A tryptophan sits on a helix of our target, a BON domain-containing protein from Pedobacter sp. PACM 27299, with an arginine as its next neighbour. What should a nanobody offer to a site where a broad aromatic ring lies beside a positive charge?

Target sequence: MKTDEEIRKEVILAIQGEPILNQTELNVVVKDGIVTMMGTVNSSSKKFSAWRIAAGIQSVRAVELEIIVLPALNVNKGDDIKRFF

Starting nanobody (VHH): QVQLQESGGGLVQAGGSLRLSCAVSGSISDGDDVGWYRQAPGKQREFVASIMGLGFTNYRDSVKGRFTISRDNAKNTVYLQMNSLKPEDTAVYYCNARVVNARRPNLFYNYWGQGTQVTVSS

Modelled complex:
């Protein structure tokens, strides 16, 4: 069974390895197998990608998203809403 | 509590097709996702596809056009149709449910099935 610190390190490494999340700064906290991700991204697809990466790590019981999406001016706001979950 | 049971895995030649099924027991709401991840030996488990209760789908780029996720609400079952299979698709495929907590909507619980092996020979 992975410890919270092992989970945190794996999540951070997986985020760093994802090209879409390159240059995105996300803070990761893990307690009792619950991963909390915090920070700001410029699209809902980046937020969804961060969630998918954390959820795929073994021993993760749940993911809490405290990620704020601050898009550039964007005519496709519906796509961001569609991807937000 | 959600329980997930996969089926439909097997051995297939490159270029072939398989359909995976994930039977869902328990309550899944419109905001919840059911989907598929896969894991090859020695690699991280990776996202493949998901479908939300409202019908919205997402795919990993490498499977777009080859894989199709769908849902049969009457049977409470999610399917992954896998066409044009390649040896690199070889993995254990896991059904996953992401369930939103009603009181804490930023909190998403994970539920996993036991996995089904897909092997694509060259």
């Amino acid at each position: 069974m992975k410890t919270d610190e092992e989970i945190r390190k794996e999540v951070i490494l997986a985020i760093q390895g994802e090209p879409i999340l390159n240059q995105t700064e996300l803070n990761v906290v893990v307690k009792d197998g619950i991963v909390t991700m915090m920070g700001t991204v410029n699209s809902s697809s980046k937020k969804f990608s961060a969630w998918r990466i954390a959820a795929g790590i073994q021993s993760v019981r749940a993911v809490e998203l405290e990620i704020i999406v601050l898009p550039a001016l964007n005519v496709n706001k519906g796509d961001d809403i569609k991807r937000f979950f | 509590q959600v329980q997930l049971q996969e089926s439909g895995g097997g051995l297939v030649q490159a270029g072939g097709s398989l359909r995976l099924s994930c039977a869902v027991s328990g309550s899944i709401s419109d905001g919840d996702d059911v989907g598929w991840y896969r894991q090859a030996p020695g690699k991280q488990r990776e996202f493949v596809a998901s479908i939300m209760g409202l019908g919205f789908t997402n795919y990993r780029d490498s499977v777009k056009g080859r894989f199709t996720i769908s849902r049969d609400n009457a049977k409470n079952t999610v399917y992954l149709q896998m066409n044009s299979l390649k040896p690199e698709d070889t993995a254990v495929y896991y059904c996953n449910a992401r369930v939103v907590n009603a009181r804490r909507p930023n909190l998403f619980y994970n539920y996993w099935g036991q996995g089904t092996q897909v092997t694509v020979s060259s």

That pair is the target's Trp51 and Arg52. Numbering runs sequentially along each chain, with no antibody scheme applied. Structures and outcomes alike are computed rather than measured, with each mutation judged by how a prediction model rates the interface. Every candidate is compared with its parent, the best design so far. We begin with a nanobody that the model cannot place on the target with confidence.

## Tryptophan at 108

What happens when F108W enlarges an aromatic ring in the binder's CDR3 loop? The candidate scores about level with the parent, and the mutation is not kept. Tryptophan offers more surface than phenylalanine, but neither version settles into a reliable pose.

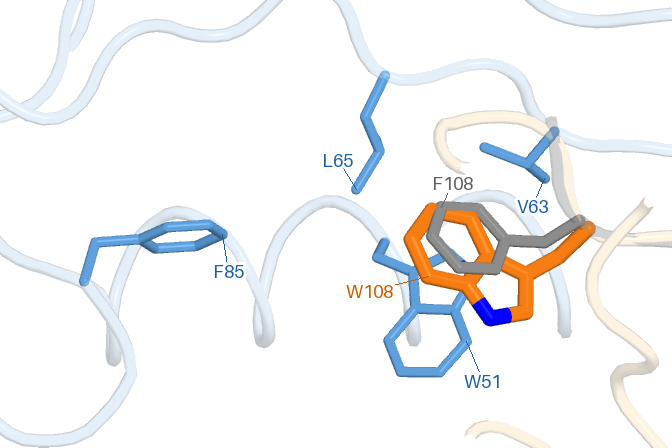
F108W, with the old side chain in gray, the new one in orange, and target residues Trp51, Val63, Leu65 and Phe85 in blue. These views use one predicted model apiece and draw its polar contacts as dashes; the discussion ignores those that don't recur across predictions.

## Proline at 107

How does CDR3 respond to the stiffening mutation L107P? It is predicted to weaken binding. Proline restricts the backbone and removes an amide hydrogen, either of which could matter, but we have no dependable contacts to tell us.

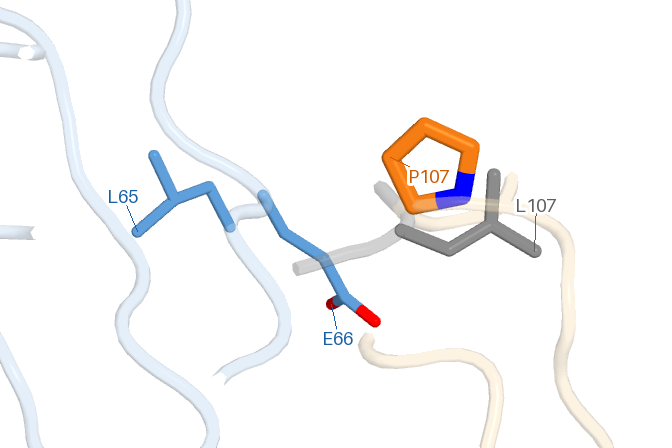
L107P near target Leu65 and Glu66, with the old binder laid onto the new pose.

## Two phenylalanines

Suppose F56Y/F108N adds a hydroxyl in CDR2 and trades a CDR3 ring for a small amide: which way does the prediction move? Hardly at all, so the parent stays. With the binder's placement uncertain before and after, we cannot conclude that either phenylalanine is dispensable in a formed interface.

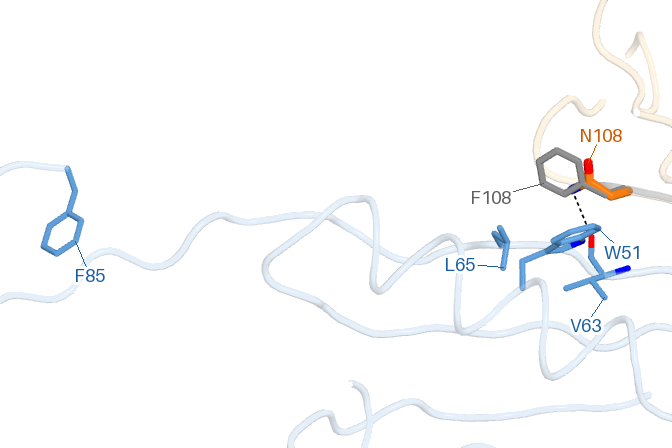
F108N with target Trp51, Val63, Leu65 and Phe85.

## Neighbours at 108 and 109

What about F108Y/Y109R, which puts a hydroxyl and a positive charge side by side in CDR3? This candidate underperforms the parent in silico. It has no trustworthy pose, and the comparison cannot divide the loss between the two mutations.

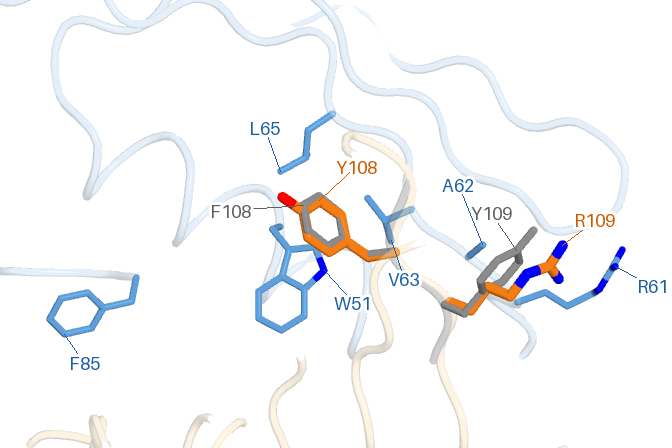
F108Y/Y109R among target Trp51, Arg61, Ala62, Val63, Leu65 and Phe85.

## Positions 106 and 109

N106R/Y109F places the charge earlier in CDR3 and strips the hydroxyl from Tyr109; what would you expect? The pair scores below the parent. Keeping a ring at 109 does not prevent a loss here, though the binding geometry is too uncertain to say why.

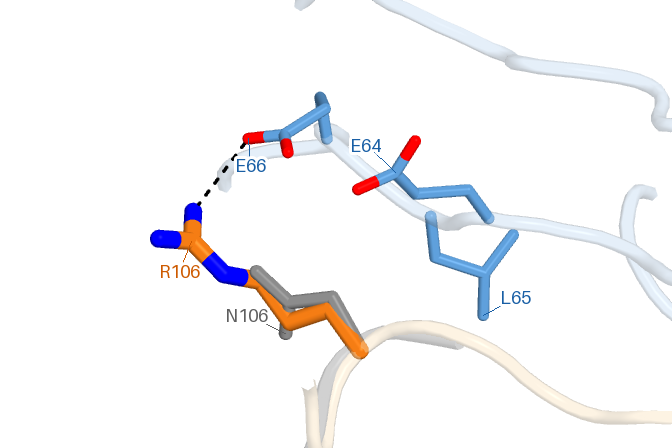
N106R beside target Glu64, Leu65 and Glu66.

## Tyrosine at 98

Does it matter if R98Y exchanges a charge for a ring near the start of CDR3? Predicted binding is essentially unchanged, and the binder keeps Arg98. These side chains differ in chemistry, although both are large, and neither gives a convincing complex.

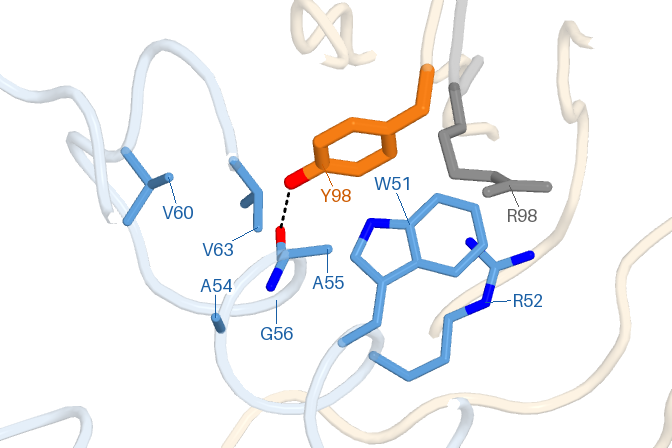
R98Y with target residues including Trp51, Arg52, Ala55 and Val63.

## Positions 58 and 107

How does N58Y/L107I fare, with a new ring in CDR2 and a reshaped aliphatic side chain in CDR3? It falls below the parent in the prediction. The model still cannot seat the binder reliably, and either mutation could be responsible.

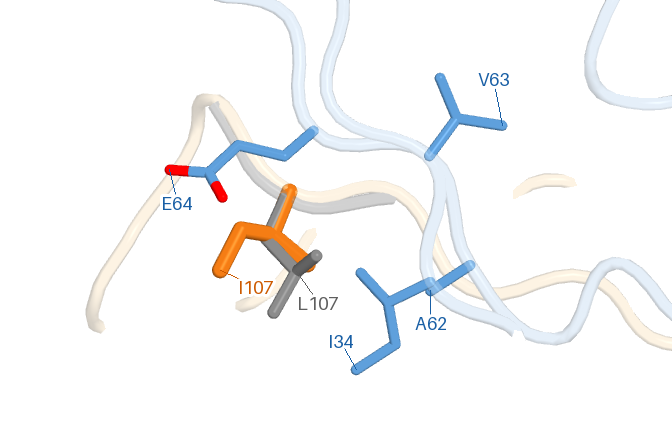
The L107I mutation of this pair, with target Ile34, Ala62, Val63 and Glu64.

## Isoleucine at 107

And L107I by itself? It too is predicted to weaken binding, so we do not need N58Y to account for the previous loss. Isoleucine branches closer to the backbone than leucine does. Since proline also fares poorly, this position may dislike a constrained backbone, an inference with no firm contacts behind it.

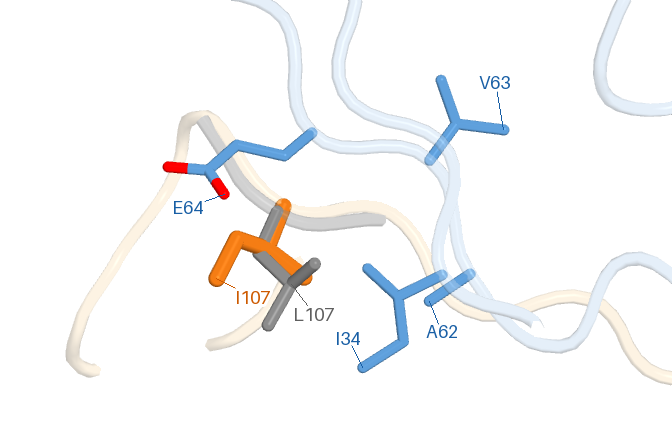
L107I near target Ile34, Ala62, Val63 and Glu64.

## Arginine at 109

What does Y109R do when the binder's Phe108 is left alone? The candidate scores below the parent. Every candidate that replaces Tyr109 has now lost ground, which suggests that the tyrosine is useful, although the uncertain poses cannot show how.

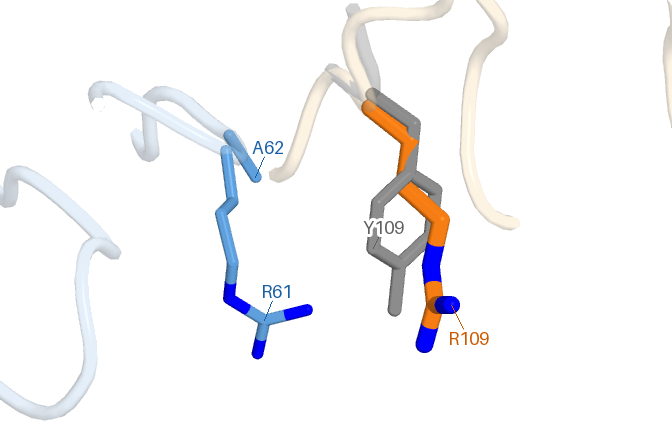
Y109R beside target Arg61 and Ala62.

## Leucine at 56

If F56L keeps this CDR2 position hydrophobic but removes its ring, what follows? The result is roughly a tie, and the parent is retained. Neither design docks convincingly, so we learn little about what the side chain might touch.

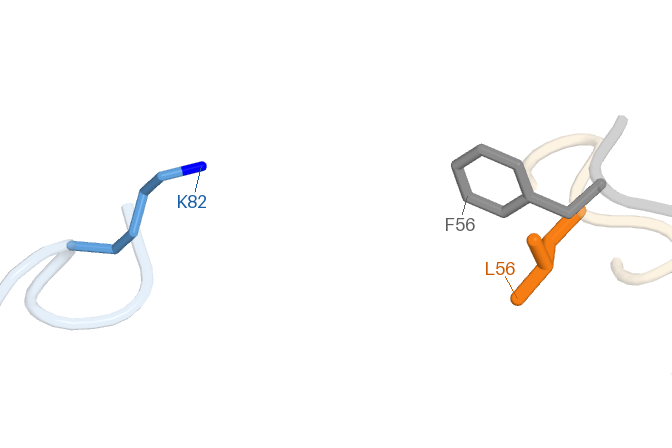
F56L with target Lys82.

## Leucine at 108

How does the same exchange play out in CDR3, as F108L? It underperforms in silico, again without a reliable pose. It is tempting to blame the missing ring, but the candidate carrying asparagine here alongside F56Y holds level, so the loss remains unexplained.

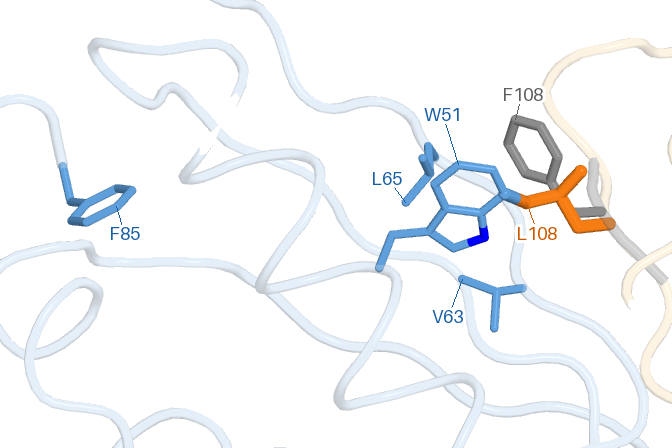
F108L with target Trp51, Val63, Leu65 and Phe85.

## Positions 54 and 108

Where would you place L54D/F108W, which combines an acid in CDR2 with a larger ring in CDR3? It scores far above the parent and becomes the new one. We now have a pose to read. The binder's Trp108 lies against target Trp51, Leu65 and Phe85, while its backbone hydrogen-bonds to the backbone of target Val63. A broad indole suits that hydrophobic cluster, and the backbone bond ties CDR3 to a target strand.

Yet F108W alone makes no appreciable difference, so L54D must contribute in this combination. The binder's Asp54 has no consistent partner on the target in this structure, and the contacts do not explain its part. Both mutations are carried forward.

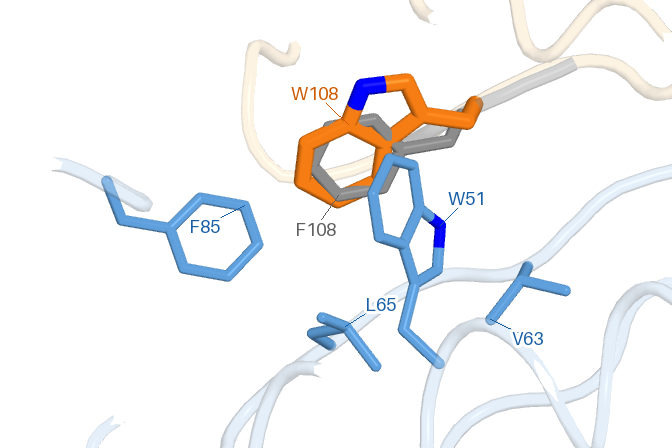
F108W amid target Trp51, Val63, Leu65 and Phe85.

## Amides at 58 and 108

What comes of N58Q/W108N, lengthening an amide in CDR2 and introducing one in CDR3? Binding is predicted to weaken sharply, and the pair is dropped. In the parent, the binder's Asn58 rests against target Phe48, and its Trp108 meets target Trp51, Leu65 and Phe85. After the mutations, the model loses confidence in the pose. Asparagine cannot cover the surface that an indole does, which is a plausible cause, but N58Q may share the blame.

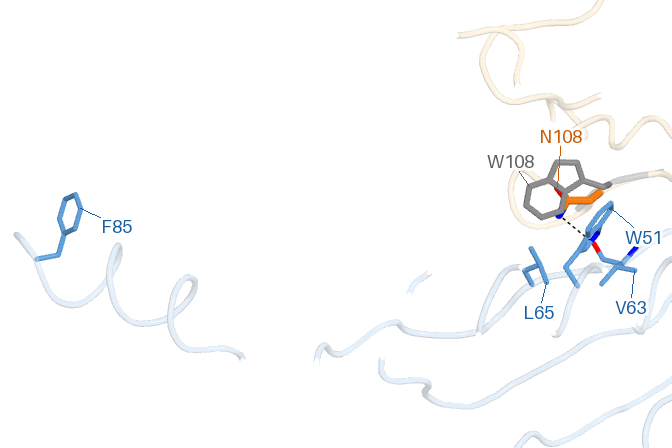
W108N with target Trp51, Val63, Leu65 and Phe85.

## Leucine at 98

What if R98L puts a shorter, uncharged side chain near the start of CDR3? This candidate outperforms the parent in silico and takes its place. The binder's Arg98 touches target Trp51 and Ala55; Leu98 keeps both contacts and also meets target Arg52. Other binder residues now engage that arginine too. Asp33 in CDR1 gains a salt bridge to it and a hydrogen bond from its own backbone, and framework Tyr37 gains a hydrogen bond to it.

A reasonable inference is that leucine preserves the nonpolar packing against the helix while removing bulk and positive charge that hinder target Arg52 from reaching its partners. Notice that much of the change appears at residues whose identity stays the same.

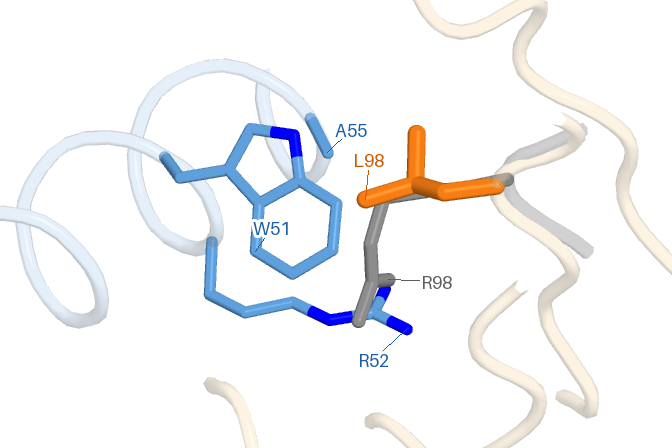
R98L beside target Trp51, Arg52 and Ala55.

## Positions 56 and 98

F56V/L98Y takes a ring out of CDR2 and adds one to CDR3; how does that trade work out? It scores far below the parent, which stays in place. The binder's Phe56 lies against target Ile81 and Arg83, whereas Val56 makes no lasting contact. Its Tyr98 still meets target Trp51 and Ala55, reaches Val63 and hydrogen-bonds to the backbone of Ala55, but no longer touches Arg52.

Hydrogen bonds to target Arg52 also disappear: the one from the binder's Asp33 backbone, and those from its Tyr37 to the arginine's side chain and backbone. The larger ring may disturb this network, although this candidate alone cannot separate the two mutations.

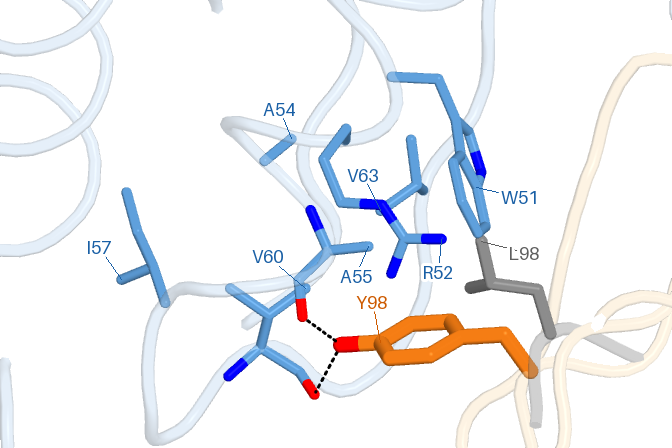
L98Y with target residues including Trp51, Arg52, Ala55 and Val63.

## Valine at 56

What, then, does F56V do alone? It leaves predicted binding about where it is, and the parent keeps Phe56. Valine only grazes target Ile81 and gives up the contact with Arg83, so the ring's packing there seems to count for little. This points to L98Y as the main cause of the previous loss, at least alongside Val56. A side chain can gain contacts of its own while the interface as a whole suffers.

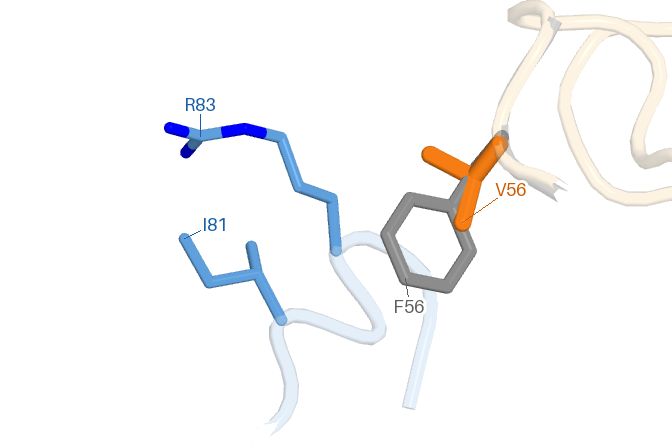
F56V near target Ile81 and Arg83.

## Tyrosine at 54

How does the binder take D54Y, an acid exchanged for a ring in CDR2? The two designs score about alike, so Asp54 stays. In the current parent, this aspartate forms a salt bridge with target Arg83 and touches Phe84; tyrosine keeps only the Phe84 contact. The salt bridge appears dispensable, or the ring compensates for it. Either way, negative charge at this position does not seem to be required.

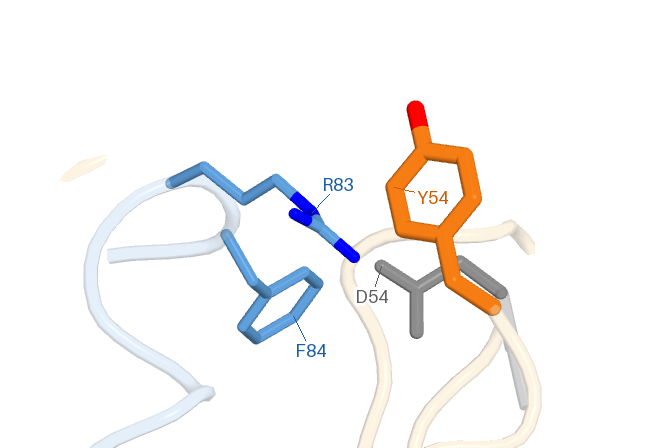
D54Y beside target Arg83 and Phe84.

## Valine at 52

What do you expect from M52V, which swaps a long, flexible CDR2 side chain for a short, branched one? It is predicted to weaken binding and is not kept. The binder's Met52 spans target Trp51 and Phe84, while valine reaches only Phe84. Elsewhere, binder Asp33 and Asn96 lose hydrogen bonds to target Arg52, and binder Phe47 loses its contact with target Phe48. Methionine's reach probably helps seat the target helix, so shortening it is felt across the site.

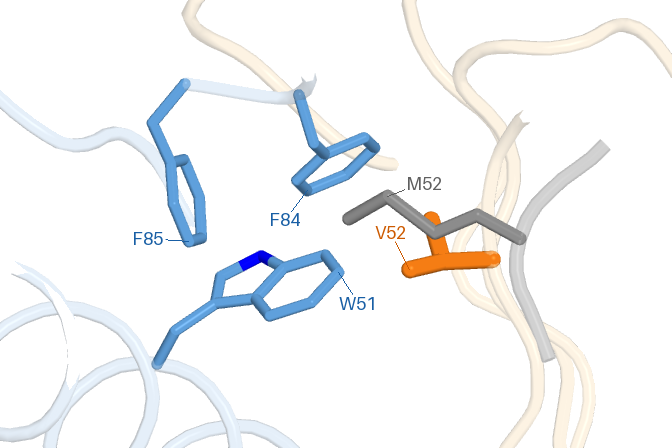
M52V with target Trp51, Phe84 and Phe85.

## What does this target want?

The best design overall carries L54D/R98L/F108W. It scores far above the starting nanobody, and its interface is predicted with confidence.

Final sequence: QVQLQESGGGLVQAGGSLRLSCAVSGSISDGDDVGWYRQAPGKQREFVASIMGDGFTNYRDSVKGRFTISRDNAKNTVYLQMNSLKPEDTAVYYCNALVVNARRPNLWYNYWGQGTQVTVSS

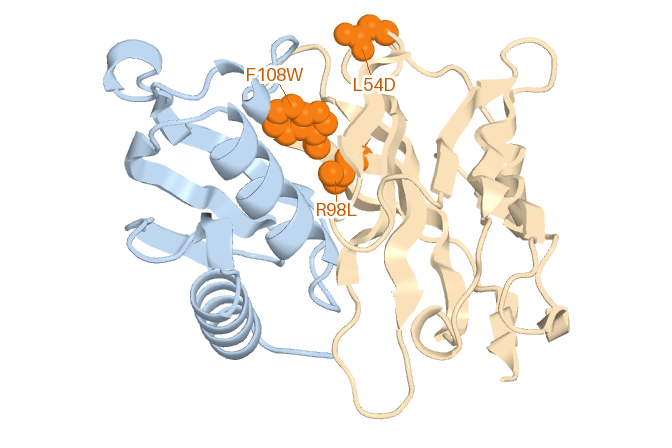
The whole final complex, with the target in pale blue, the binder in pale orange and the side chains changed by L54D/R98L/F108W as orange spheres.

The predictions favor a binder that surrounds target Trp51 with nonpolar surface: a broad tryptophan at 108, a compact leucine at 98 and a long methionine at 52. The advantage of Trp108 emerges only together with the replacement of the binder's Leu54. For target Arg52, they favor an acid and hydrogen-bond partners, supplied by binder Asp33, Tyr37 and Asn96, with framework Phe47 lying against both that arginine and target Phe48.

Along the target's strand and the adjoining loop, the modelled grip relies largely on backbone pairing. Binder Asn106, Trp108 and Asn110 bond to target Leu65, Val63 and Arg61 respectively, and binder Arg104 adds a salt bridge to target Glu64. The binder's Leu107 and Tyr109 rest on target Glu64 and Ala62 and look worth keeping, though their replacements are tested only before a reliable pose appears.

Binder positions 54 and 56, facing the target's C-terminal loop, are more forgiving, with tyrosine tolerated at the first and valine at the second. The predictions argue against a short, branched side chain at binder position 52, arginine or tyrosine at 98, proline or isoleucine at 107, and probably a small polar residue at 108. Above all, they favor covering the target's Trp51 while leaving its Arg52 room to meet its polar partners.